# Designing a minibinder for an Asp23/Gls24 family protein

A methionine, its long, flexible, nonpolar side chain flanked by an aspartate and a valine, sits near the end of a helix in the target, an Asp23/Gls24 family envelope stress response protein from Chloroflexota.

Target sequence: MKMQDQPQIGKITVAPQVLETIARLTALAVPGVARLVSPQGVRRLLRQDGVKLEVTGNSVRVELHVVTDPDVNMLGVSHQIQAQVTRAIQDMVGMQVQSVDVHIEDVTCPSGAA

Starting 70-residue minibinder: SRAVREFMEAVERSAYRAVREGKSEEEGFRDFLRIYREFARRNPEELSPEELHQAFQDGLALFLEIIHAN

In silico complex, binder last:
Amino acid sequence: MKMQDQPQIGKITVAPQVLETIARLTALAVPGVARLVSPQGVRRLLRQDGVKLEVTGNSVRVELHVVTDPDVNMLGVSHQIQAQVTRAIQDMVGMQVQSVDVHIEDVTCPSGAA
Amino acid sequence: SRAVREFMEAVERSAYRAVREGKSEEEGFRDFLRIYREFARRNPEELSPEELHQAFQDGLALFLEIIHAN
């Protein structure tokens, strides 16, 4: 069950689960992102909530599926996610990021009590 | 190194605090990133990029272990 298709950075092997976690938590840390979701009928088998990675050599392609808050600039939030996830993977793990595709799947309702 | 050890201790303390305070995983991760960014920016022992990447991965692994175990 463990993934054996692992990218290598110099003398350090980066587990795919680490990359998924970096992408997920970095995206969740962007203001305006409420949560990540797996699309309905989903492919939970291969990914953490709303994160898909495609590793090719020392490069990675990231696909994220997010739910945003209602009062956000969705294009701005998407660009911020792309920039921060790219920065996190490149600067903190040392892999090349080929792309970060952001899919906004839904918008939350405002917190009803407030 | 001493700087890395202090970083790891700060991450550990922050992660346990996040658990005790009921912070979400992403709120705790923002705290972790703040700690790492300050550590990497100051870089008082002038660690190489590879050493900083290793510290990040070690810190993240510790953070996740604490958050998911509690």
């Amino acid at each position: 069950m463990k993934m054996q298709d692992q990218p290598q950075i110099g003398k350090i092997t980066v587990a795919p689960q680490v990359l998924e976690t970096i992408a997920r938590l970095t995206a969740l840390a962007v203001p305006g992102v409420a949560r990540l979701v797996s699309p309905q009928g989903v492919r939970r088998l291969l990914r953490q909530d709303g994160v898909k990675l495609e590793v090719t050599g020392n490069s990675v392609r990231v696909e994220l599926h997010v739910v945003t808050d209602p009062d956000v600039n969705m294009l701005g939030v998407s660009h911020q996610i792309q920039a921060q996830v790219t920065r996190a993977i490149q600067d903190m793990v040392g892999m090349q990021v080929q792309s970060v595709d952001v899919h906004i799947e839904d918008v939350t309702c405002p917190s009803g009590a407030a | 190194s001493r700087a890395v050890r202090e970083f790891m201790e700060a991450v550990e303390r922050s992660a346990y605090r996040a658990v005790r305070e009921g912070k979400s995983e992403e709120e705790g991760f923002r705290d972790f990133l703040r700690i790492y960014r300050e550590f990497a920016r100051r870089n008082p022992e002038e660690l190489s990029p590879e050493e900083l990447h290793q510290a990040f991965q070690d810190g993240l692994a510790l953070f996740l272990e604490i958050i998911h175990a509690n």

All structures and binding outcomes here are computed, not measured. Each variant is compared with the parent sequence, the best design up to that point. Residues belong to the binder unless marked as the target's.

## Y36L/H68E

What follows from Y36L in helix 2 together with H68E in helix 3?

The pair gives a predicted gain and is carried forward. The starting design has no reliable docking arrangement, whereas L36 now rests against target M92. E68 makes no lasting contact, which points to the leucine, but neither substitution is tested alone.

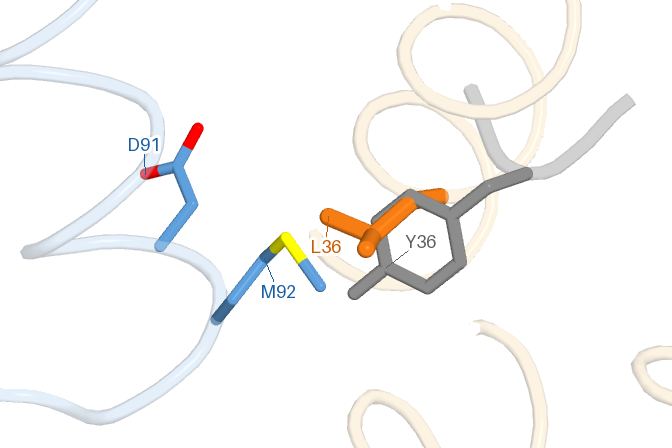
Y36L beside target D91 and M92, with the old side chain gray, the new one orange and target residues blue. Dashes in these pictures mark polar contacts in a single prediction; the text goes by what most predictions agree on, which may be fewer bonds.

## E26Y/Q57M

How does the binder fare with the less polar pair E26Y/Q57M?

It is predicted to bind far more weakly. In the parent sequence, E26 in helix 2 touches target L28 and A29, and Q57 in helix 3 touches target V93. The variant cannot be placed confidently, and either substitution could be responsible.

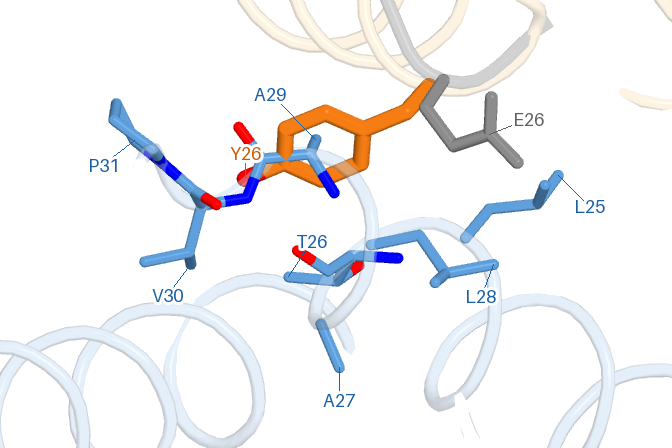
E26Y laid onto the parent's pose, near target L25, L28 and A29.

## F56V

What does F56V do in helix 3?

It brings a large predicted loss. F56 lies against target M92, and with valine no dependable pose emerges. Valine branches close to the backbone, which may suit this helical position poorly.

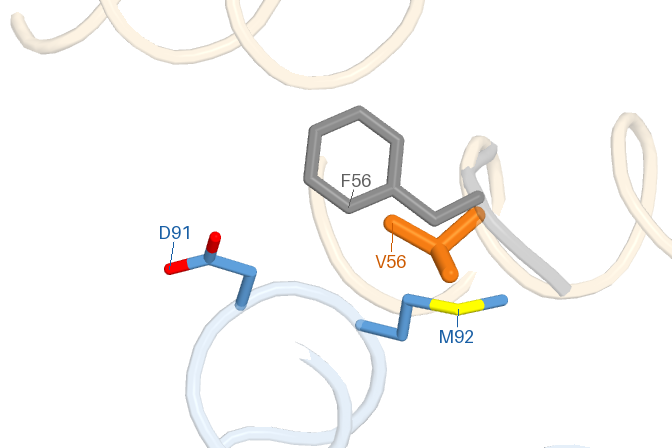
F56V overlaid on the parent's pose, beside target D91 and M92.

## F56A

And what about F56A at the same position?

This variant is predicted to bind far more tightly and becomes the parent sequence. A56 still touches target M92, and Q57 gains a hydrogen bond to that residue's backbone, although E26 loses contact with target A29. Small, unbranched and favorable in helices, alanine plausibly lets helix 3 settle as neither phenylalanine nor valine does.

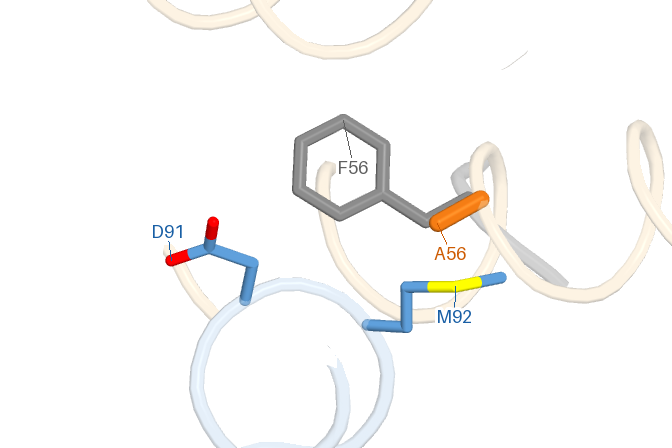
F56A beside target D91 and M92.

## E26W

How does E26W, exchanging an acid for an aromatic ring system, affect the design?

The predicted loss is large. E26 lies against target L28, while the tryptophan variant has no convincing placement. There may be too little room here for its rings.

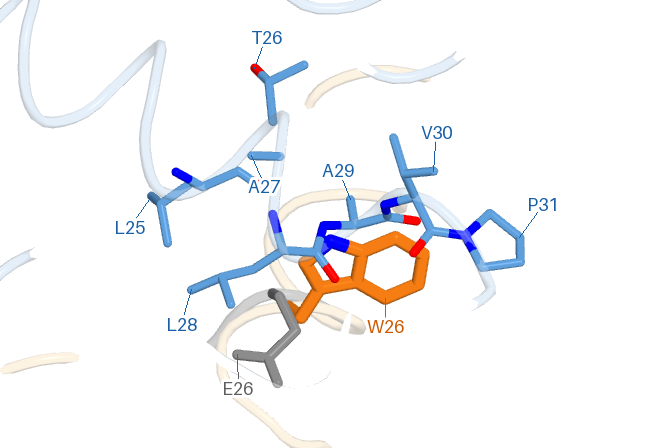
E26W laid onto the parent's pose, near target L25, L28 and A29.

## E26W/R37D

What happens when E26W is combined with R37D?

Predicted binding is much weaker than for the parent sequence. R37, in helix 2, forms a salt bridge with target D91 and lies against target R87 despite their like charges. Aspartate could repel target D91, but E26W alone already leaves the pose unresolved, as it is here, so the effect of R37D is unknown.

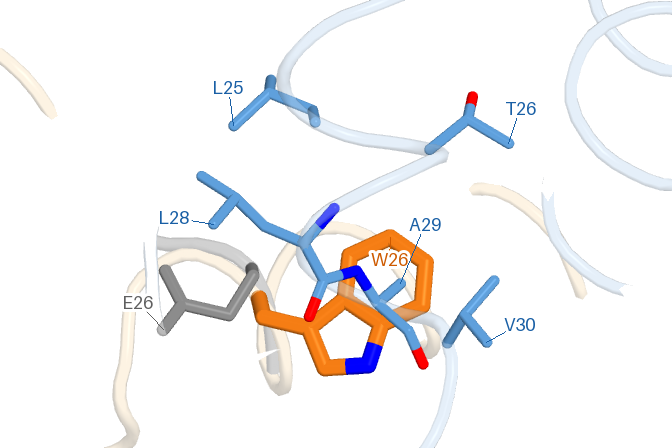
E26W from this pair, overlaid on the parent's pose near target L28 and A29.

## R37A

What is the effect of R37A alone?

A large predicted loss results, with no trustworthy pose. Alanine removes both the like-charge pairing with target R87 and the salt bridge to target D91. The arginine's bridge and packing apparently outweigh any repulsion.

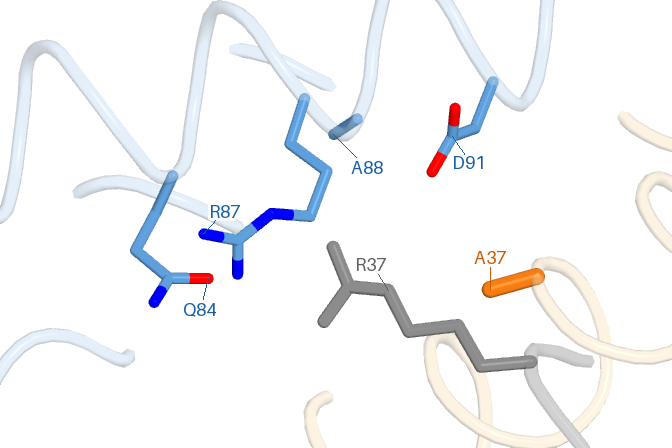
R37A near target Q84, R87, A88 and D91.

## E26A

How does E26A compare with keeping the glutamate?

It yields a predicted gain and joins the parent sequence. Where E26 touches only target L28, A26 meets target A29 as well. A methyl group seems to fit this nonpolar patch better than a longer, charged side chain.

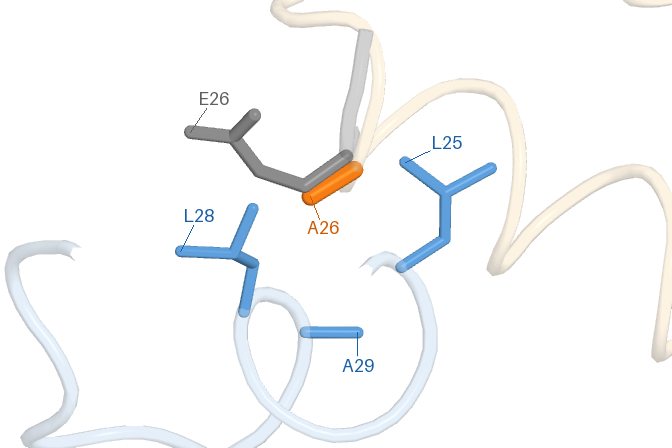
E26A beside target L25, L28 and A29.

## F29H/E50D

What comes of F29H in helix 2 with E50D in helix 3?

The variant is predicted to bind much more weakly, and its placement is uncertain. F29 nestles against target L25, T26 and M92, whereas E50 has no persistent contact. A polar ring in a largely hydrophobic spot is the likelier cause, though the substitutions are not separated.

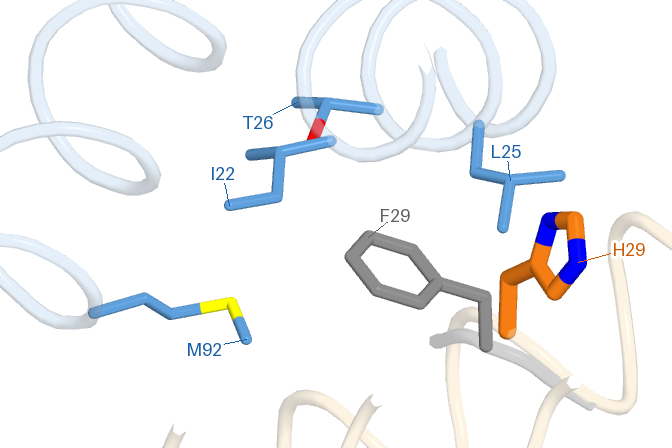
F29H laid onto the parent's pose, among target I22, L25, T26 and M92.

## H53A

What does H53A change in helix 3?

It produces a predicted loss. H53 spans target M92, V93 and G94, but alanine reaches only V93. Elsewhere, A26 loses target A29, and a new hydrogen bond from R37 to target Q84 apparently does not compensate.

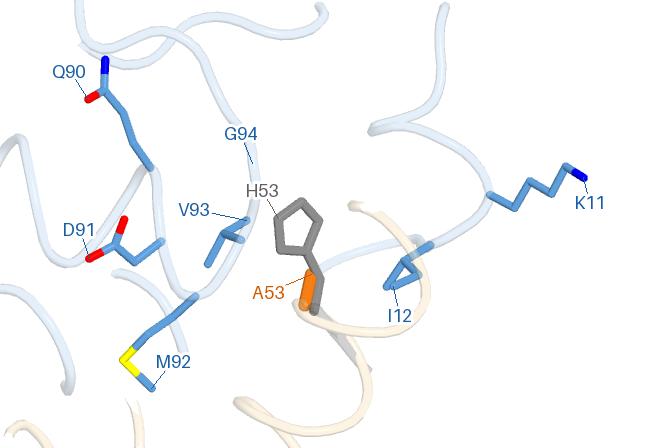
H53A near target M92, V93 and G94.

## F29I/R37M

How does helix 2 respond to F29I/R37M?

Predicted binding falls sharply, and no reliable complex emerges. The variant gives up both the ring that meets target L25, T26 and M92 and the charge that pairs with target D91. This pair cannot show how much each matters.

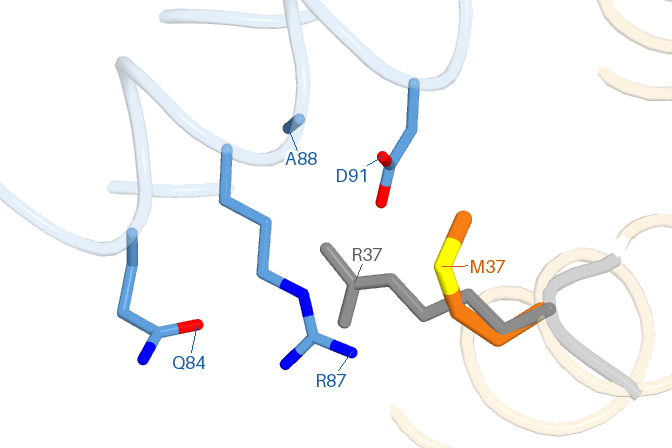
R37M overlaid on the parent's pose, near target R87 and D91.

## L33Y/L60W

What if two leucines become aromatic, in L33Y/L60W?

The outcome is a large predicted loss. L33 in helix 2 and L60 in helix 3 both touch target M92, and L60 also meets target I22. The variant has no well-defined pose, perhaps because one or both rings crowd the methionine.

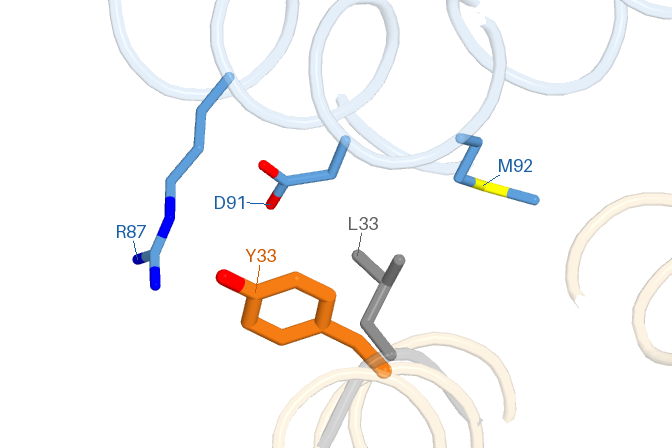
L33Y laid onto the parent's pose, near target R87, D91 and M92.

## A26M

Where does A26M leave the design?

It is predicted to bind far more weakly. The binder adopts a different pose, with M26 against target L25, T26 and M92 instead of L28 and A29. Those are F29's partners in the parent sequence, suggesting that the longer side chain does not fit the original arrangement.

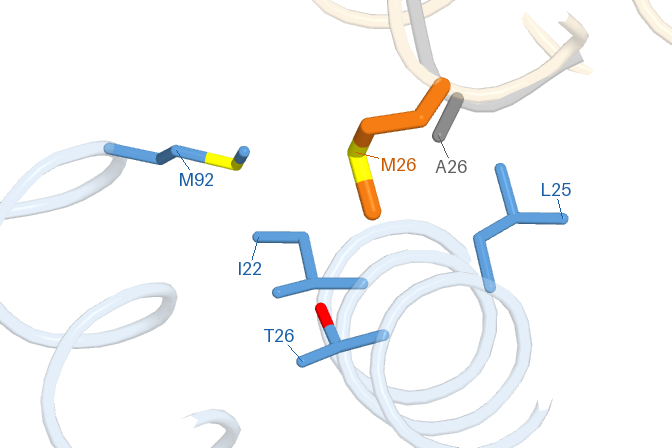
A26M with the old binder laid onto the new pose, near target L25, T26 and M92.

## Q57S

What does swapping one polar residue for another in Q57S do?

It causes a large predicted loss. Q57 hydrogen-bonds to the backbone of target M92, while S57 keeps no stable contact. Serine is probably too short to span the gap.

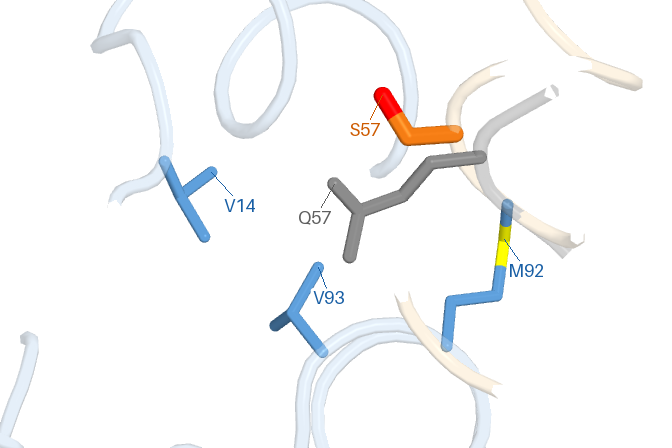
Q57S near target V14, M92 and V93.

## H53V

How does the nonpolar substitution H53V perform?

Weaker binding is predicted. Like alanine, valine keeps target V93 but loses target M92 and G94, and A26 again parts from target A29. Both results suggest that histidine's reach matters where this target helix ends.

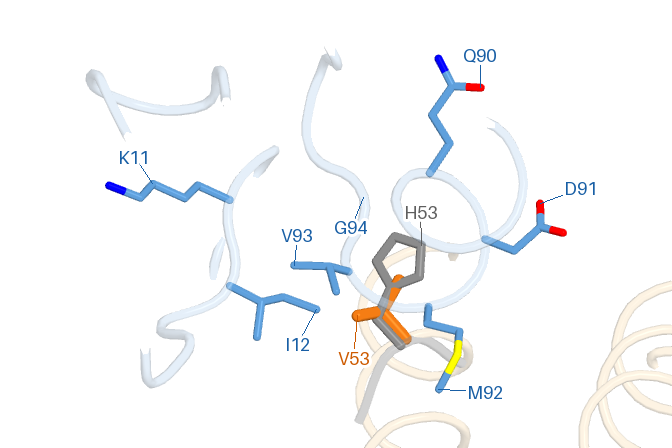
H53V near target M92, V93 and G94.

## L60V

What difference does one carbon make in L60V?

The variant is predicted to bind much more weakly. L60 contacts target I22 and M92, but V60 only grazes the methionine, and A26 loses target A29. Leucine's extra length appears necessary to bridge its two partners.

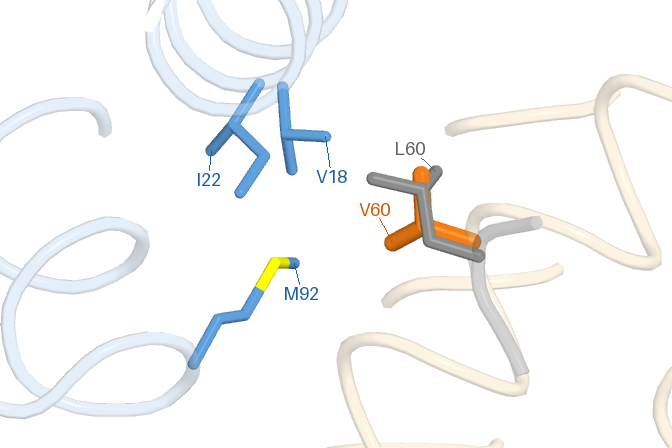
L60V near target V18, I22 and M92.

## F29I

What does F29I do with R37 left in place?

Alone, it still gives a large predicted loss. The packing against target L25, T26 and M92 gives way to an unresolved pose. Isoleucine is hydrophobic too, so the size or flat shape of phenylalanine probably matters.

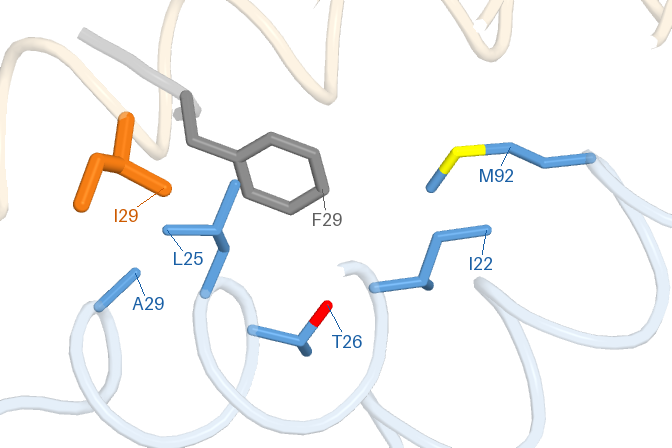
F29I among target I22, L25, T26, A29 and M92.

## F32M/L36F

What happens when F32M/L36F moves a ring one turn along helix 2?

This pair is predicted to bind more tightly and is kept. M32 only brushes target M92, which F32 pressed against, while F36 retains leucine's contact with that methionine and adds target D91. F29 gains target I22, although R30 loses its packing and backbone hydrogen bond with target A29. The ring may fit better at position 36, but neither substitution can be credited alone.

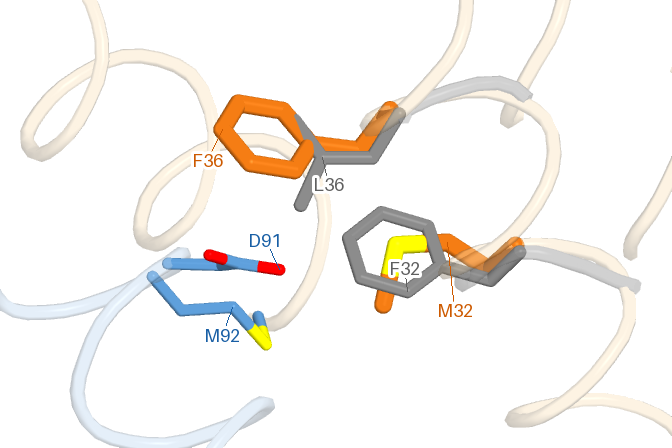
L36F and F32M beside target D91 and M92.

## I66V

What is the result of I66V in helix 3?

Predicted binding is essentially unchanged, and the parent sequence stays. Neither side chain makes a sustained contact with the target, which probably explains the indifference.

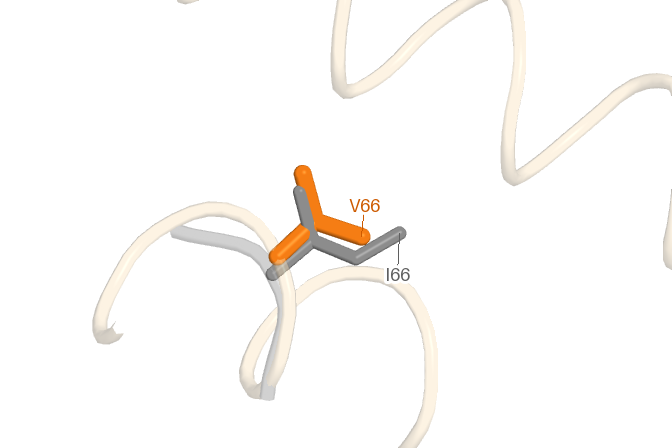
I66V, with no target residue close enough to be drawn.

## The final design and what the target wants

The best design overall is the F32M/L36F variant: SRAVREFMEAVERSAYRAVREGKSEAEGFRDMLRIFREFARRNPEELSPEELHQAAQDGLALFLEIIEAN

It carries E26A/F32M/Y36F/F56A/H68E relative to the start and is predicted to bind far more tightly, with a confidently modelled interface.

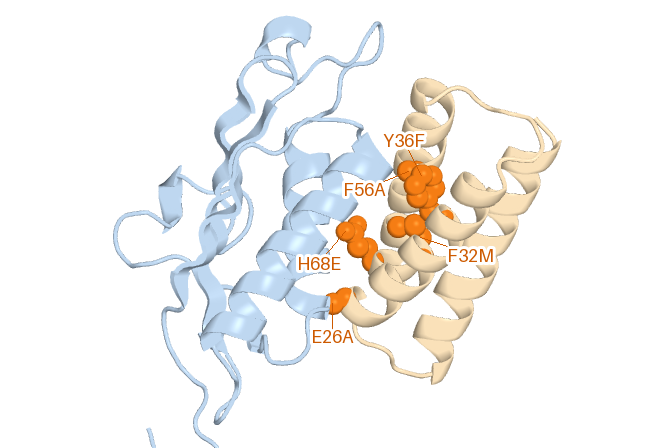
The final complex, with the target pale blue, the binder pale orange and side chains that differ from the start as orange spheres.

The predictions favor surrounding target M92 with nonpolar side chains from helices 2 and 3. Phenylalanine at 29 also covers target I22, L25 and T26, and leucine at 60 reaches target T21 and I22. L33 and F36 join this cluster, though both positions are tested only in pairs. Alanine is preferred at 56, against the methionine, and at 26, against target L28 and A29.

Around that core, they favor polar residues with reach: R37 for the salt bridge to target D91, and Q57 and H53 for hydrogen bonds to the backbone of target M92 and V93, respectively. E25 pairs with target R24 and L64 touches target T21, but neither is varied.

They disfavor bulky residues at 26, valine at 56 or 60, isoleucine at 29, larger rings at 33 and 60 together, and shortened side chains at 37, 53 or 57.